# Reshaping a nanobody against a ketosteroid isomerase homolog

The starting design is a 126-residue nanobody, modelled against a patch of helices, strands and loops on a ketosteroid isomerase homolog from Gammaproteobacteria.

Target sequence: MTDQDHAKQIRQLIDGWSQAVARKDVGAIMQFYSPPLRAFDAIGPLQFQSRDAYQQHWQHCMTFCPGEFRFEVHQLDVQADNELAFCHFLNYGGGTDSEGQLHLCWLRCTQCWQLQPDGWKIIHEHFSVPVDMKSGKGQFDLKPDGL

Starting design: QVQLQESGGGLVQPGSSLRLSCAASGFDSDFVFYHWVRQAPGKGPEWVSIIMDVGGMKNYATSVKGRFSISRDNPSKTLYLQMNSLRPEDSAVYYCARDDEFLSPEEIVRRLEEYRGQGTQVTVSS

All structures and effects here are computed rather than measured, with each effect based on how a structure prediction rates the interface. Numbering runs sequentially along each chain, without an antibody scheme, and residues belong to the nanobody unless assigned to the target.

In CDR3, Phe102 nestles among target Ile43, Gly44, His57, His60, Cys61 and Phe64. In CDR2, Ile50 and Met57 also meet target Phe64, Asn59 hydrogen-bonds to the backbone of target Thr63, and Lys58 forms a salt bridge with target Glu99. CDR1 sets Asp30 against target Lys137 and Phe31 against target Ile43, Gly138 and Phe140. Each mutant is built from and compared with the incumbent, the best design so far.

## 1. Asn59 to Asp

Changing Asn59 to Asp is expected to hurt, so the starting design stays. The asparagine amide can donate a hydrogen bond to the backbone of target Thr63, whereas aspartate cannot and adds a negative charge. That may explain the result, though the mutant cannot be placed reliably on the target.

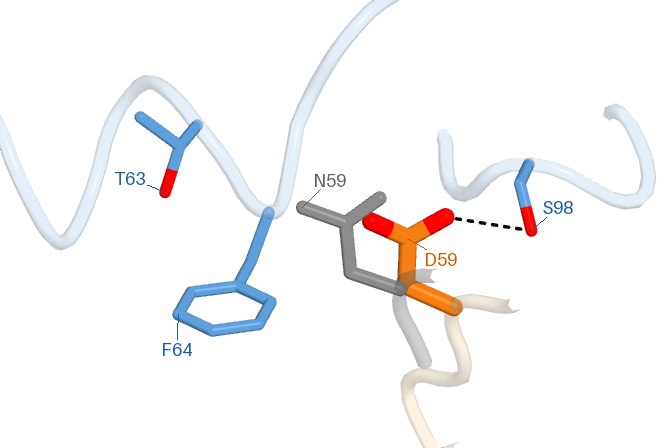
Asn59 to Asp, with the old side chain gray, the new one orange, and target Thr63, Phe64 and Ser98 blue. Dashes in these pictures mark polar contacts in a single prediction; the text follows the consensus of the predictions, so the two can differ.

## 2. Phe31 to Asn

With Phe31 changed to Asn, the nanobody is predicted to bind better and becomes the incumbent. The ring lay against target Ile43, Gly138 and Phe140, while the small amide only grazes the last. Met52 replaces Phe33 against target Phe64, and Asp30 loses its hydrogen bond to the backbone of target Gly138. These contacts do not readily explain the gain.

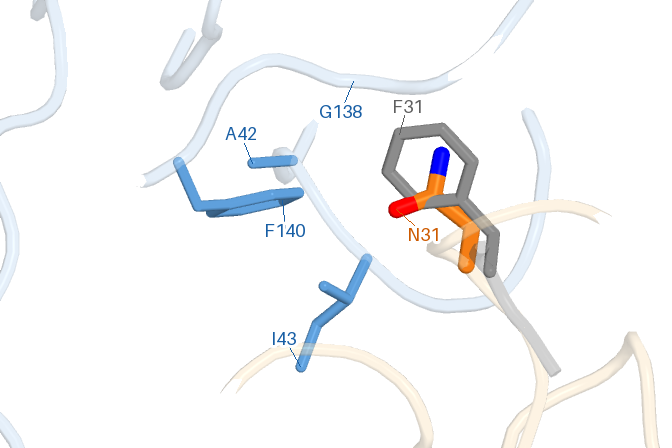
Phe31 to Asn beside target Ala42, Ile43, Gly138 and Phe140.

## 3. Asp30 to Met, Asn31 to Phe, Phe102 to His

This mutant changes Asp30 to Met, Asn31 back to Phe and Phe102 to His, and is predicted to bind far worse. Its placement is uncertain. Methionine cannot keep the incumbent's salt bridge from Asp30 to target Lys137, and histidine puts a more polar ring where Phe102 was well enclosed. Either may add to the cost of undoing the previous change.

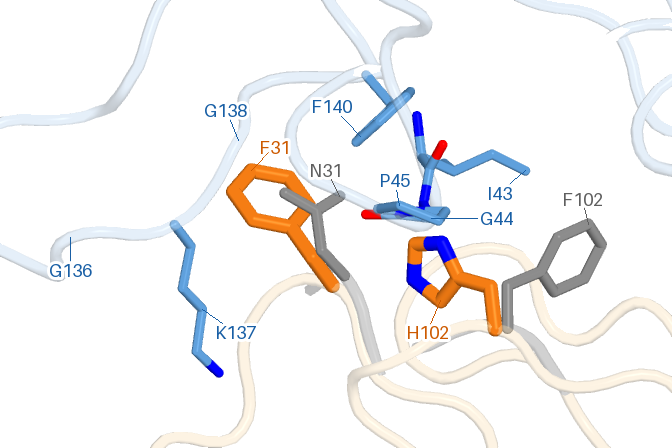
Phe102 to His and Asn31 to Phe, laid onto the incumbent's pose, with target Ile43, Gly44, Lys137 and Phe140.

## 4. Val54 to Ile, Gly55 to Met, Glu101 to Gln

Together, Val54 to Ile, Gly55 to Met and Glu101 to Gln are expected to help, and all three carry forward. Met55 keeps glycine's backbone hydrogen bond to target His103 and adds a side chain that reaches target Cys105. Position 54 still meets target Phe140, and position 101 still skims target Gly44 and Pro45.

Elsewhere, Asn59 and Ser69 gain hydrogen bonds to target Ser98 and Glu99 respectively, while Met52 leaves target Phe64. Methionine's added nonpolar contact is a plausible contributor, but this mutant does not isolate it.

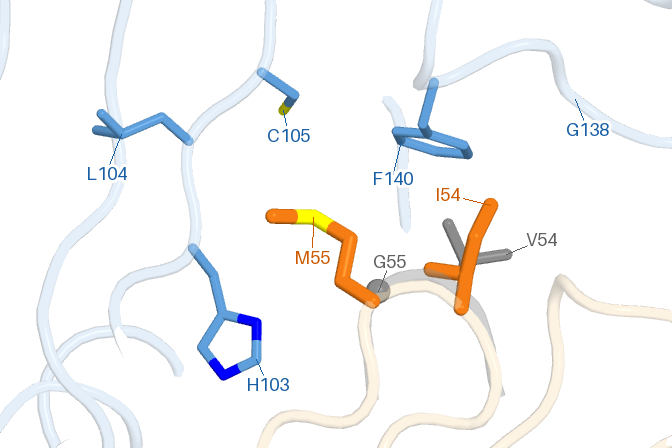
Gly55 to Met and Val54 to Ile near target His103, Cys105 and Phe140.

## 5. Phe27 to Leu, Asp28 to Trp, Ile54 to Tyr

Combining Phe27 to Leu, Asp28 to Trp and Ile54 to Tyr is expected to hurt. Neither CDR1 position touches the target consistently, before or after. Tyr54 stays against target Phe140 and adds a hydrogen bond to its backbone, but Asn59 loses its bond to target Ser98. A new hydrogen bond need not improve the whole interface, and the incumbent stands.

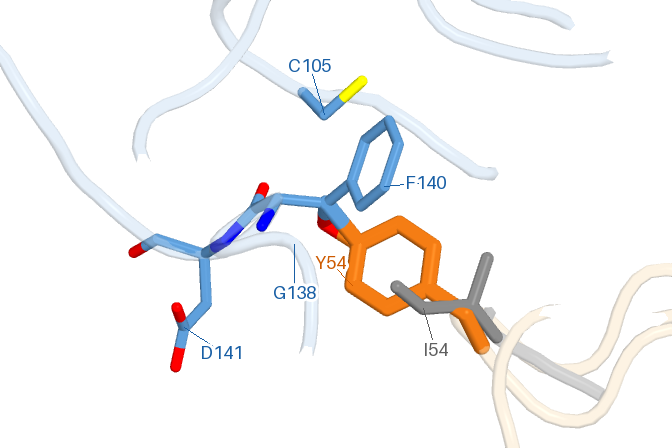
Ile54 to Tyr with target Cys105, Gly138, Phe140 and Asp141.

## 6. Phe33 to His, Met52 to Leu, Ser104 to Thr

The mutant carrying Phe33 to His, Met52 to Leu and Ser104 to Thr is predicted to bind better and takes over as incumbent. His33 gives up phenylalanine's contact with target Ile43. Leu52 rests on target Phe64, where methionine only brushed target Ile43, and Thr104, with its extra methyl group, sits more fully against target His60.

The neighbors adjust too: Asp53 gains a salt bridge to target Lys137, Ile54 reaches target Ile43, and Asn59 meets target Phe64. This closer fit may outweigh the hydrogen bonds lost by Met55 and Ser69, although no single change can take the credit.

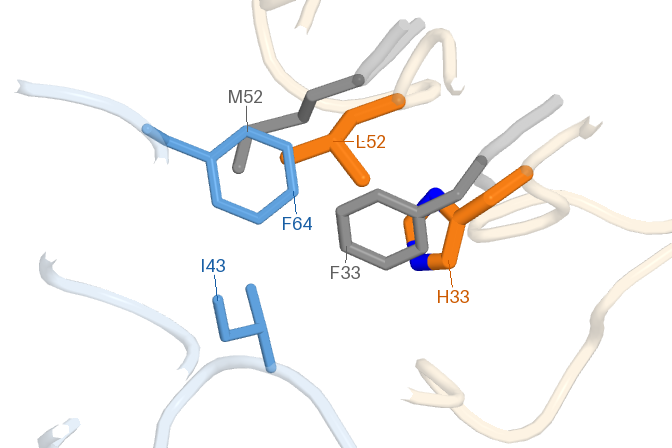
Met52 to Leu and Phe33 to His beside target Ile43 and Phe64.

## 7. Glu113 to Asp

Changing Glu113 to Asp is expected to make little difference and is not kept. This CDR3 side chain shortens while retaining its charge, and neither version has a lasting contact with the target.

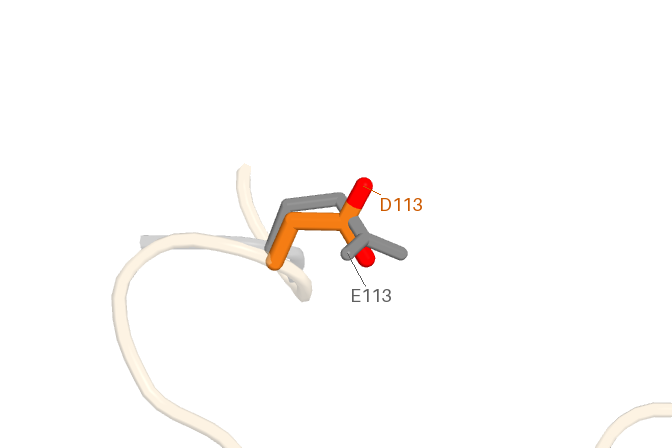
Glu113 to Asp, with no target residue close enough to draw.

## 8. Met57 to Leu, Asn59 to Tyr, Phe102 to Tyr

Met57 to Leu, Asn59 to Tyr and Phe102 to Tyr are together expected to hurt greatly. All three original residues touch target Phe64, and without them no dependable binding arrangement emerges. Tyrosine adds only a hydroxyl at 102, but an enclosed site may have neither room nor a partner for it. The bulky ring at 59 or the branching at 57 could also be responsible.

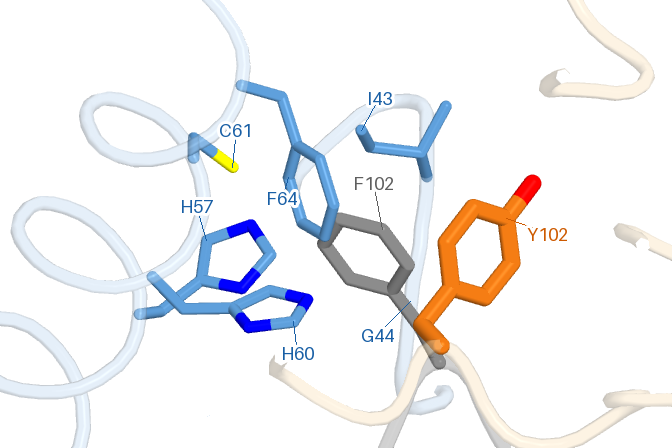
Phe102 to Tyr among target Ile43, Gly44, His57, His60, Cys61 and Phe64.

## 9. Ile108 to Leu

With Ile108 changed to Leu, the nanobody is predicted to bind about as well as before, and the incumbent remains. The two side chains are hydrophobic isomers, and neither engages the target steadily from this part of CDR3.

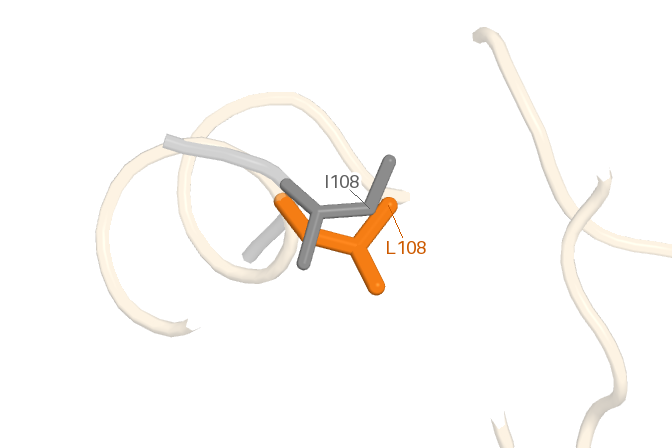
Ile108 to Leu, with no target residue within drawing distance.

## 10. Asp30 to Ser, Leu52 to Asn, Asn59 to Ile

Changing Asp30 to Ser, Leu52 to Asn and Asn59 to Ile gives a mutant predicted to bind far worse. Position 30 lets go of target Lys137, and position 52 of target Phe64. Ile59 lies against target Phe64, Pro66 and Asp97, but its hydrocarbon side chain cannot reproduce the hydrogen bonds to target Thr63 and Ser98. New contacts from Asn31, Met55 and Met57 apparently do not compensate.

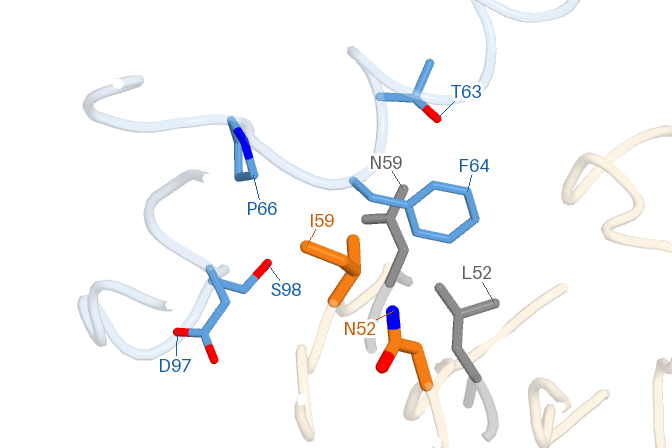
Asn59 to Ile and Leu52 to Asn with target Thr63, Phe64, Pro66, Asp97 and Ser98.

## 11. Leu103 to Phe

The change of Leu103 to Phe is expected to be roughly neutral and is not adopted. Both residues hydrogen-bond to target His60 through their backbone, which probably explains why the side chain swap matters so little.

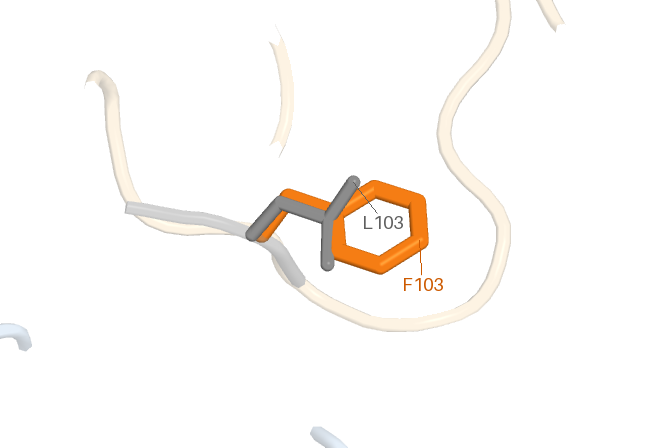
Leu103 to Phe, with no target residue near enough to be shown.

## 12. Ile50 to Val, Asp53 to Leu, Phe102 to Leu

A mutant with Ile50 to Val, Asp53 to Leu and Phe102 to Leu is predicted to bind worse. Val50 still reaches target Phe64, but uncharged Leu53 forfeits the salt bridge to target Lys137. Leu102 keeps target Ile43, Gly44 and His60 while losing target His57, Cys61 and Phe64. An underfilled site and a missing charge pair are both likely costs, despite new hydrogen bonds from Asp30 and Asn31.

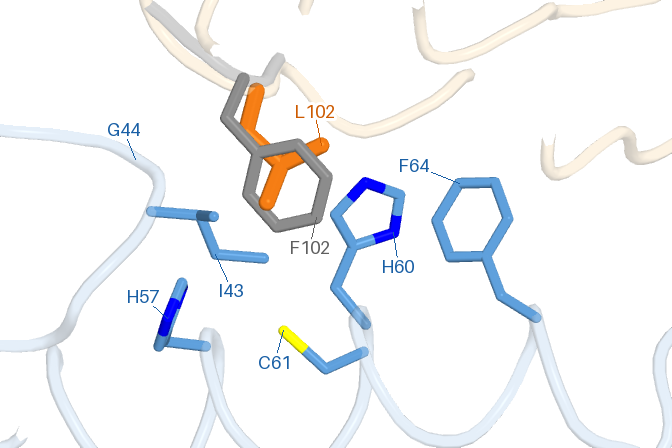
Phe102 to Leu with target Ile43, Gly44, His57, His60, Cys61 and Phe64.

## 13. Met55 to Asn

On its own, Met55 to Asn is expected to hurt. Methionine lies across the target strand residues His103 and Cys105, whereas the shorter, polar asparagine makes only glancing contact with the first. This single change suggests that nonpolar reach at position 55 is useful.

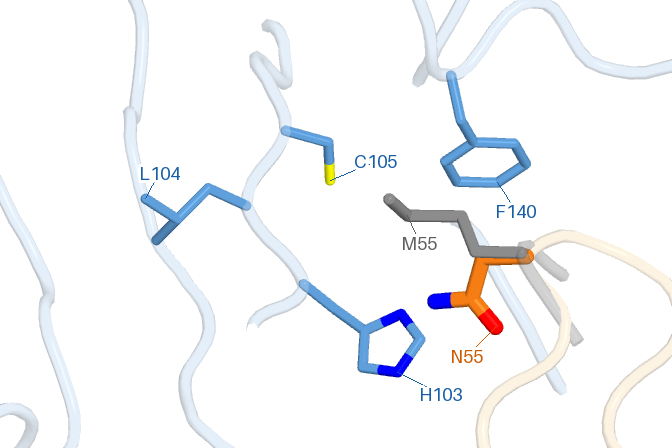
Met55 to Asn beside target His103, Leu104, Cys105 and Phe140.

## 14. Ile50 to Trp, Ile54 to Val, Met55 to Trp

With Ile50 to Trp, Ile54 to Val and Met55 to Trp, the nanobody is predicted to bind far worse. Trp50 extends beyond target Phe64 to target His60 and Thr63, Trp55 trades target His103 for target Phe140, and Val54 no longer reaches target Ile43.

Asn31 and His33 gain contacts, but Asp53 loses its salt bridge and Asn59 parts from target Phe64. The two large rings may displace CDR2 from its earlier fit.

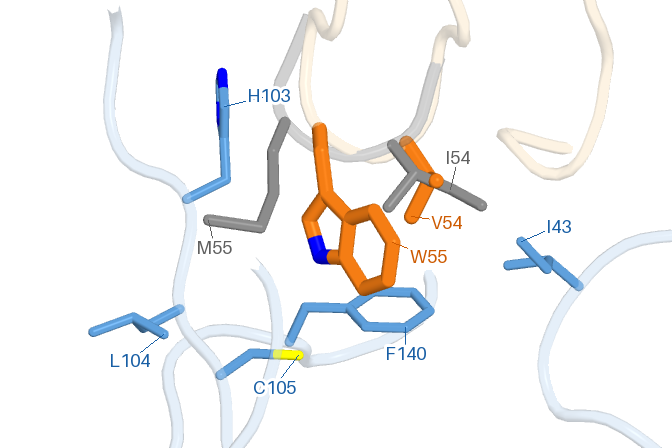
Met55 to Trp and Ile54 to Val near target Ile43, His103, Cys105 and Phe140.

## 15. Asp30 to Ser, Leu52 to Ile, Phe102 to Trp

Asp30 to Ser, Leu52 to Ile and Phe102 to Trp are expected to hurt severely as a set. The contacts do not show why. Trp102 retains all of phenylalanine's partners, adding target Pro45 and a hydrogen bond to target His57. Ile52 still meets target Phe64, and Ser30 stays beside target Lys137 while bonding to the backbone of target Gly136. Strain around the larger ring or the lost charge at 30 are possibilities only.

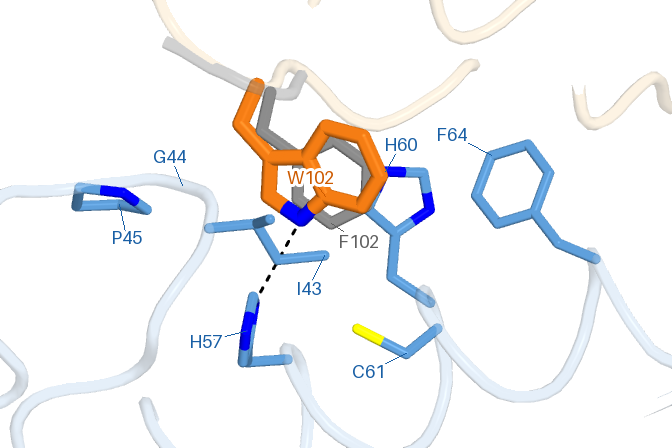
Phe102 to Trp among target Ile43, Gly44, Pro45, His57, His60, Cys61 and Phe64.

## 16. Met57 to Tyr, Asn59 to Gly, Thr104 to Gln

This mutant takes Met57 to Tyr, Asn59 to Gly and Thr104 to Gln, and is predicted to bind much worse. Tyr57 exchanges target Phe64 for target Cys65 and hydrogen-bonds to the backbone of target Gly95 and His103. Gly59, having no side chain, retains only a faint contact with target Ser98, while Gln104 stays on target His60. Withdrawing two residues from target Phe64 and losing asparagine's hydrogen bonds probably outweighs the additions.

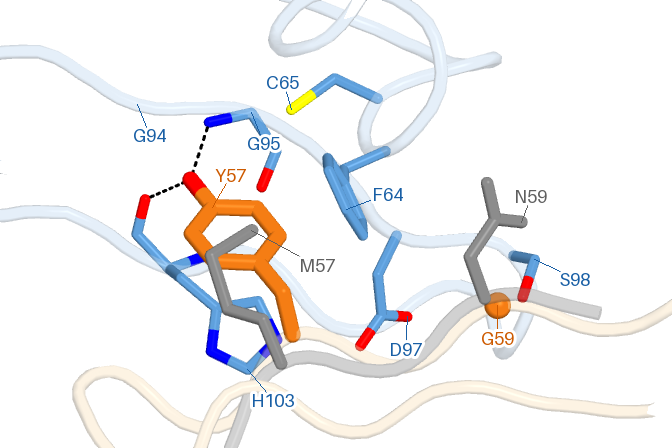
Met57 to Tyr and Asn59 to Gly with target Phe64, Cys65, Gly95, Ser98 and His103.

## 17. Leu52 to Ile, Asn59 to His, Leu103 to Tyr

The combination of Leu52 to Ile, Asn59 to His and Leu103 to Tyr is expected to hurt greatly. Positions 52 and 103 keep their contacts. His59 preserves those with target Phe64 and Ser98 but lacks the hydrogen bond to the backbone of target Thr63. That loss fits the other replacements of Asn59, though with neighboring residues gaining contacts it may not explain so large a drop.

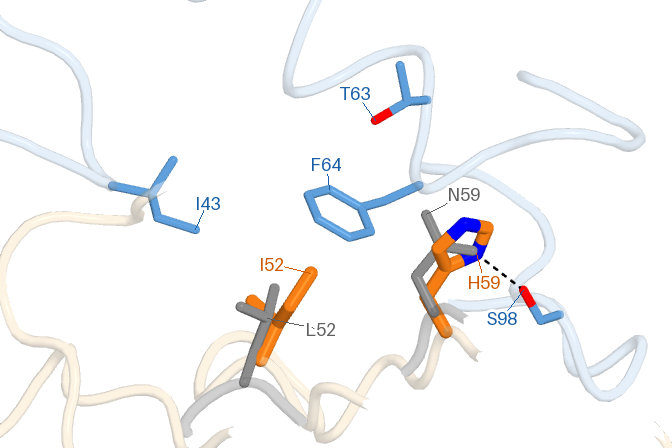
Asn59 to His and Leu52 to Ile beside target Ile43, Thr63, Phe64 and Ser98.

## 18. Met55 to Val, Lys58 to Tyr, Phe102 to Ser

Changing Met55 to Val, Lys58 to Tyr and Phe102 to Ser yields a mutant predicted to bind far worse, with no trustworthy position on the target. Valine has less reach toward target Cys105, tyrosine cannot form a salt bridge with target Glu99, and serine fills little of the space Phe102 occupied. Several supports are probably weakened at once.

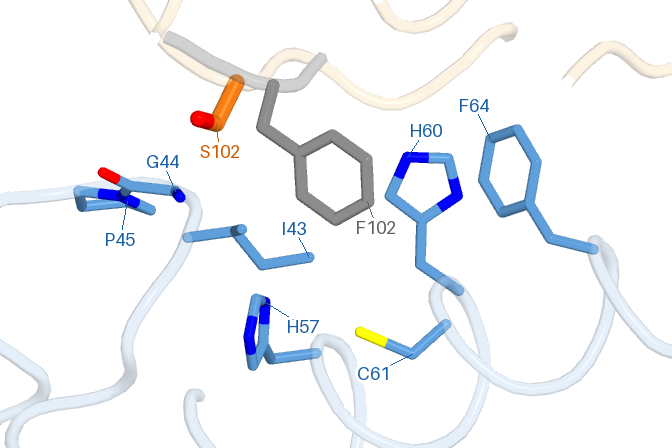
Phe102 to Ser, laid onto the incumbent's pose, with target Ile43, Gly44, His57, His60, Cys61 and Phe64.

## The final design and what the target favors

The best design is mutant 6, which is predicted to bind far better than the start and has a confidently modelled interface. It carries Phe31 to Asn, Phe33 to His, Met52 to Leu, Val54 to Ile, Gly55 to Met, Glu101 to Gln and Ser104 to Thr.

Final design: QVQLQESGGGLVQPGSSLRLSCAASGFDSDNVHYHWVRQAPGKGPEWVSIILDIMGMKNYATSVKGRFSISRDNPSKTLYLQMNSLRPEDSAVYYCARDDQFLTPEEIVRRLEEYRGQGTQVTVSS

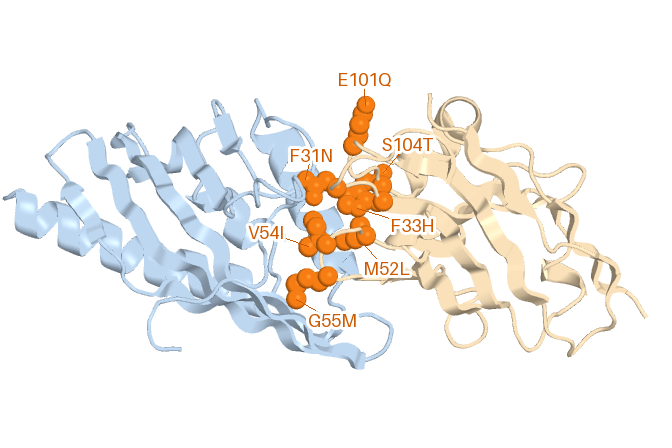
The final complex, with the target pale blue, the nanobody pale orange, and side chains that differ from the start as orange spheres.

The predictions favor phenylalanine at 102, between the target loop bearing Ile43 and the target helix bearing His60 and Phe64. Every mutant replacing it fares worse, although each carries other changes too. They also favor asparagine at 59, a compact, neutral amide that bonds to target Thr63 and Ser98. No replacement there is part of an improvement, and aspartate alone is expected to hurt.

Around these, the preferred design uses medium-sized nonpolar side chains: Ile50, Leu52 and Met57 on target Phe64, Ile54 on target Ile43 and Phe140, and Met55 on target His103 and Cys105. Thr104 rests on target His60, while Asp53 and Lys58 complement target Lys137 and Glu99. Of this group, only Met55 is supported by a single change. At 31, asparagine is preferred to phenylalanine despite touching less, and the swaps tried alone at 103, 108 and 113 offer no gain.

The predictions argue against combinations that crowd CDR2 with large aromatic rings, remove its salt bridges or uncover target Phe64, even when they add contacts elsewhere.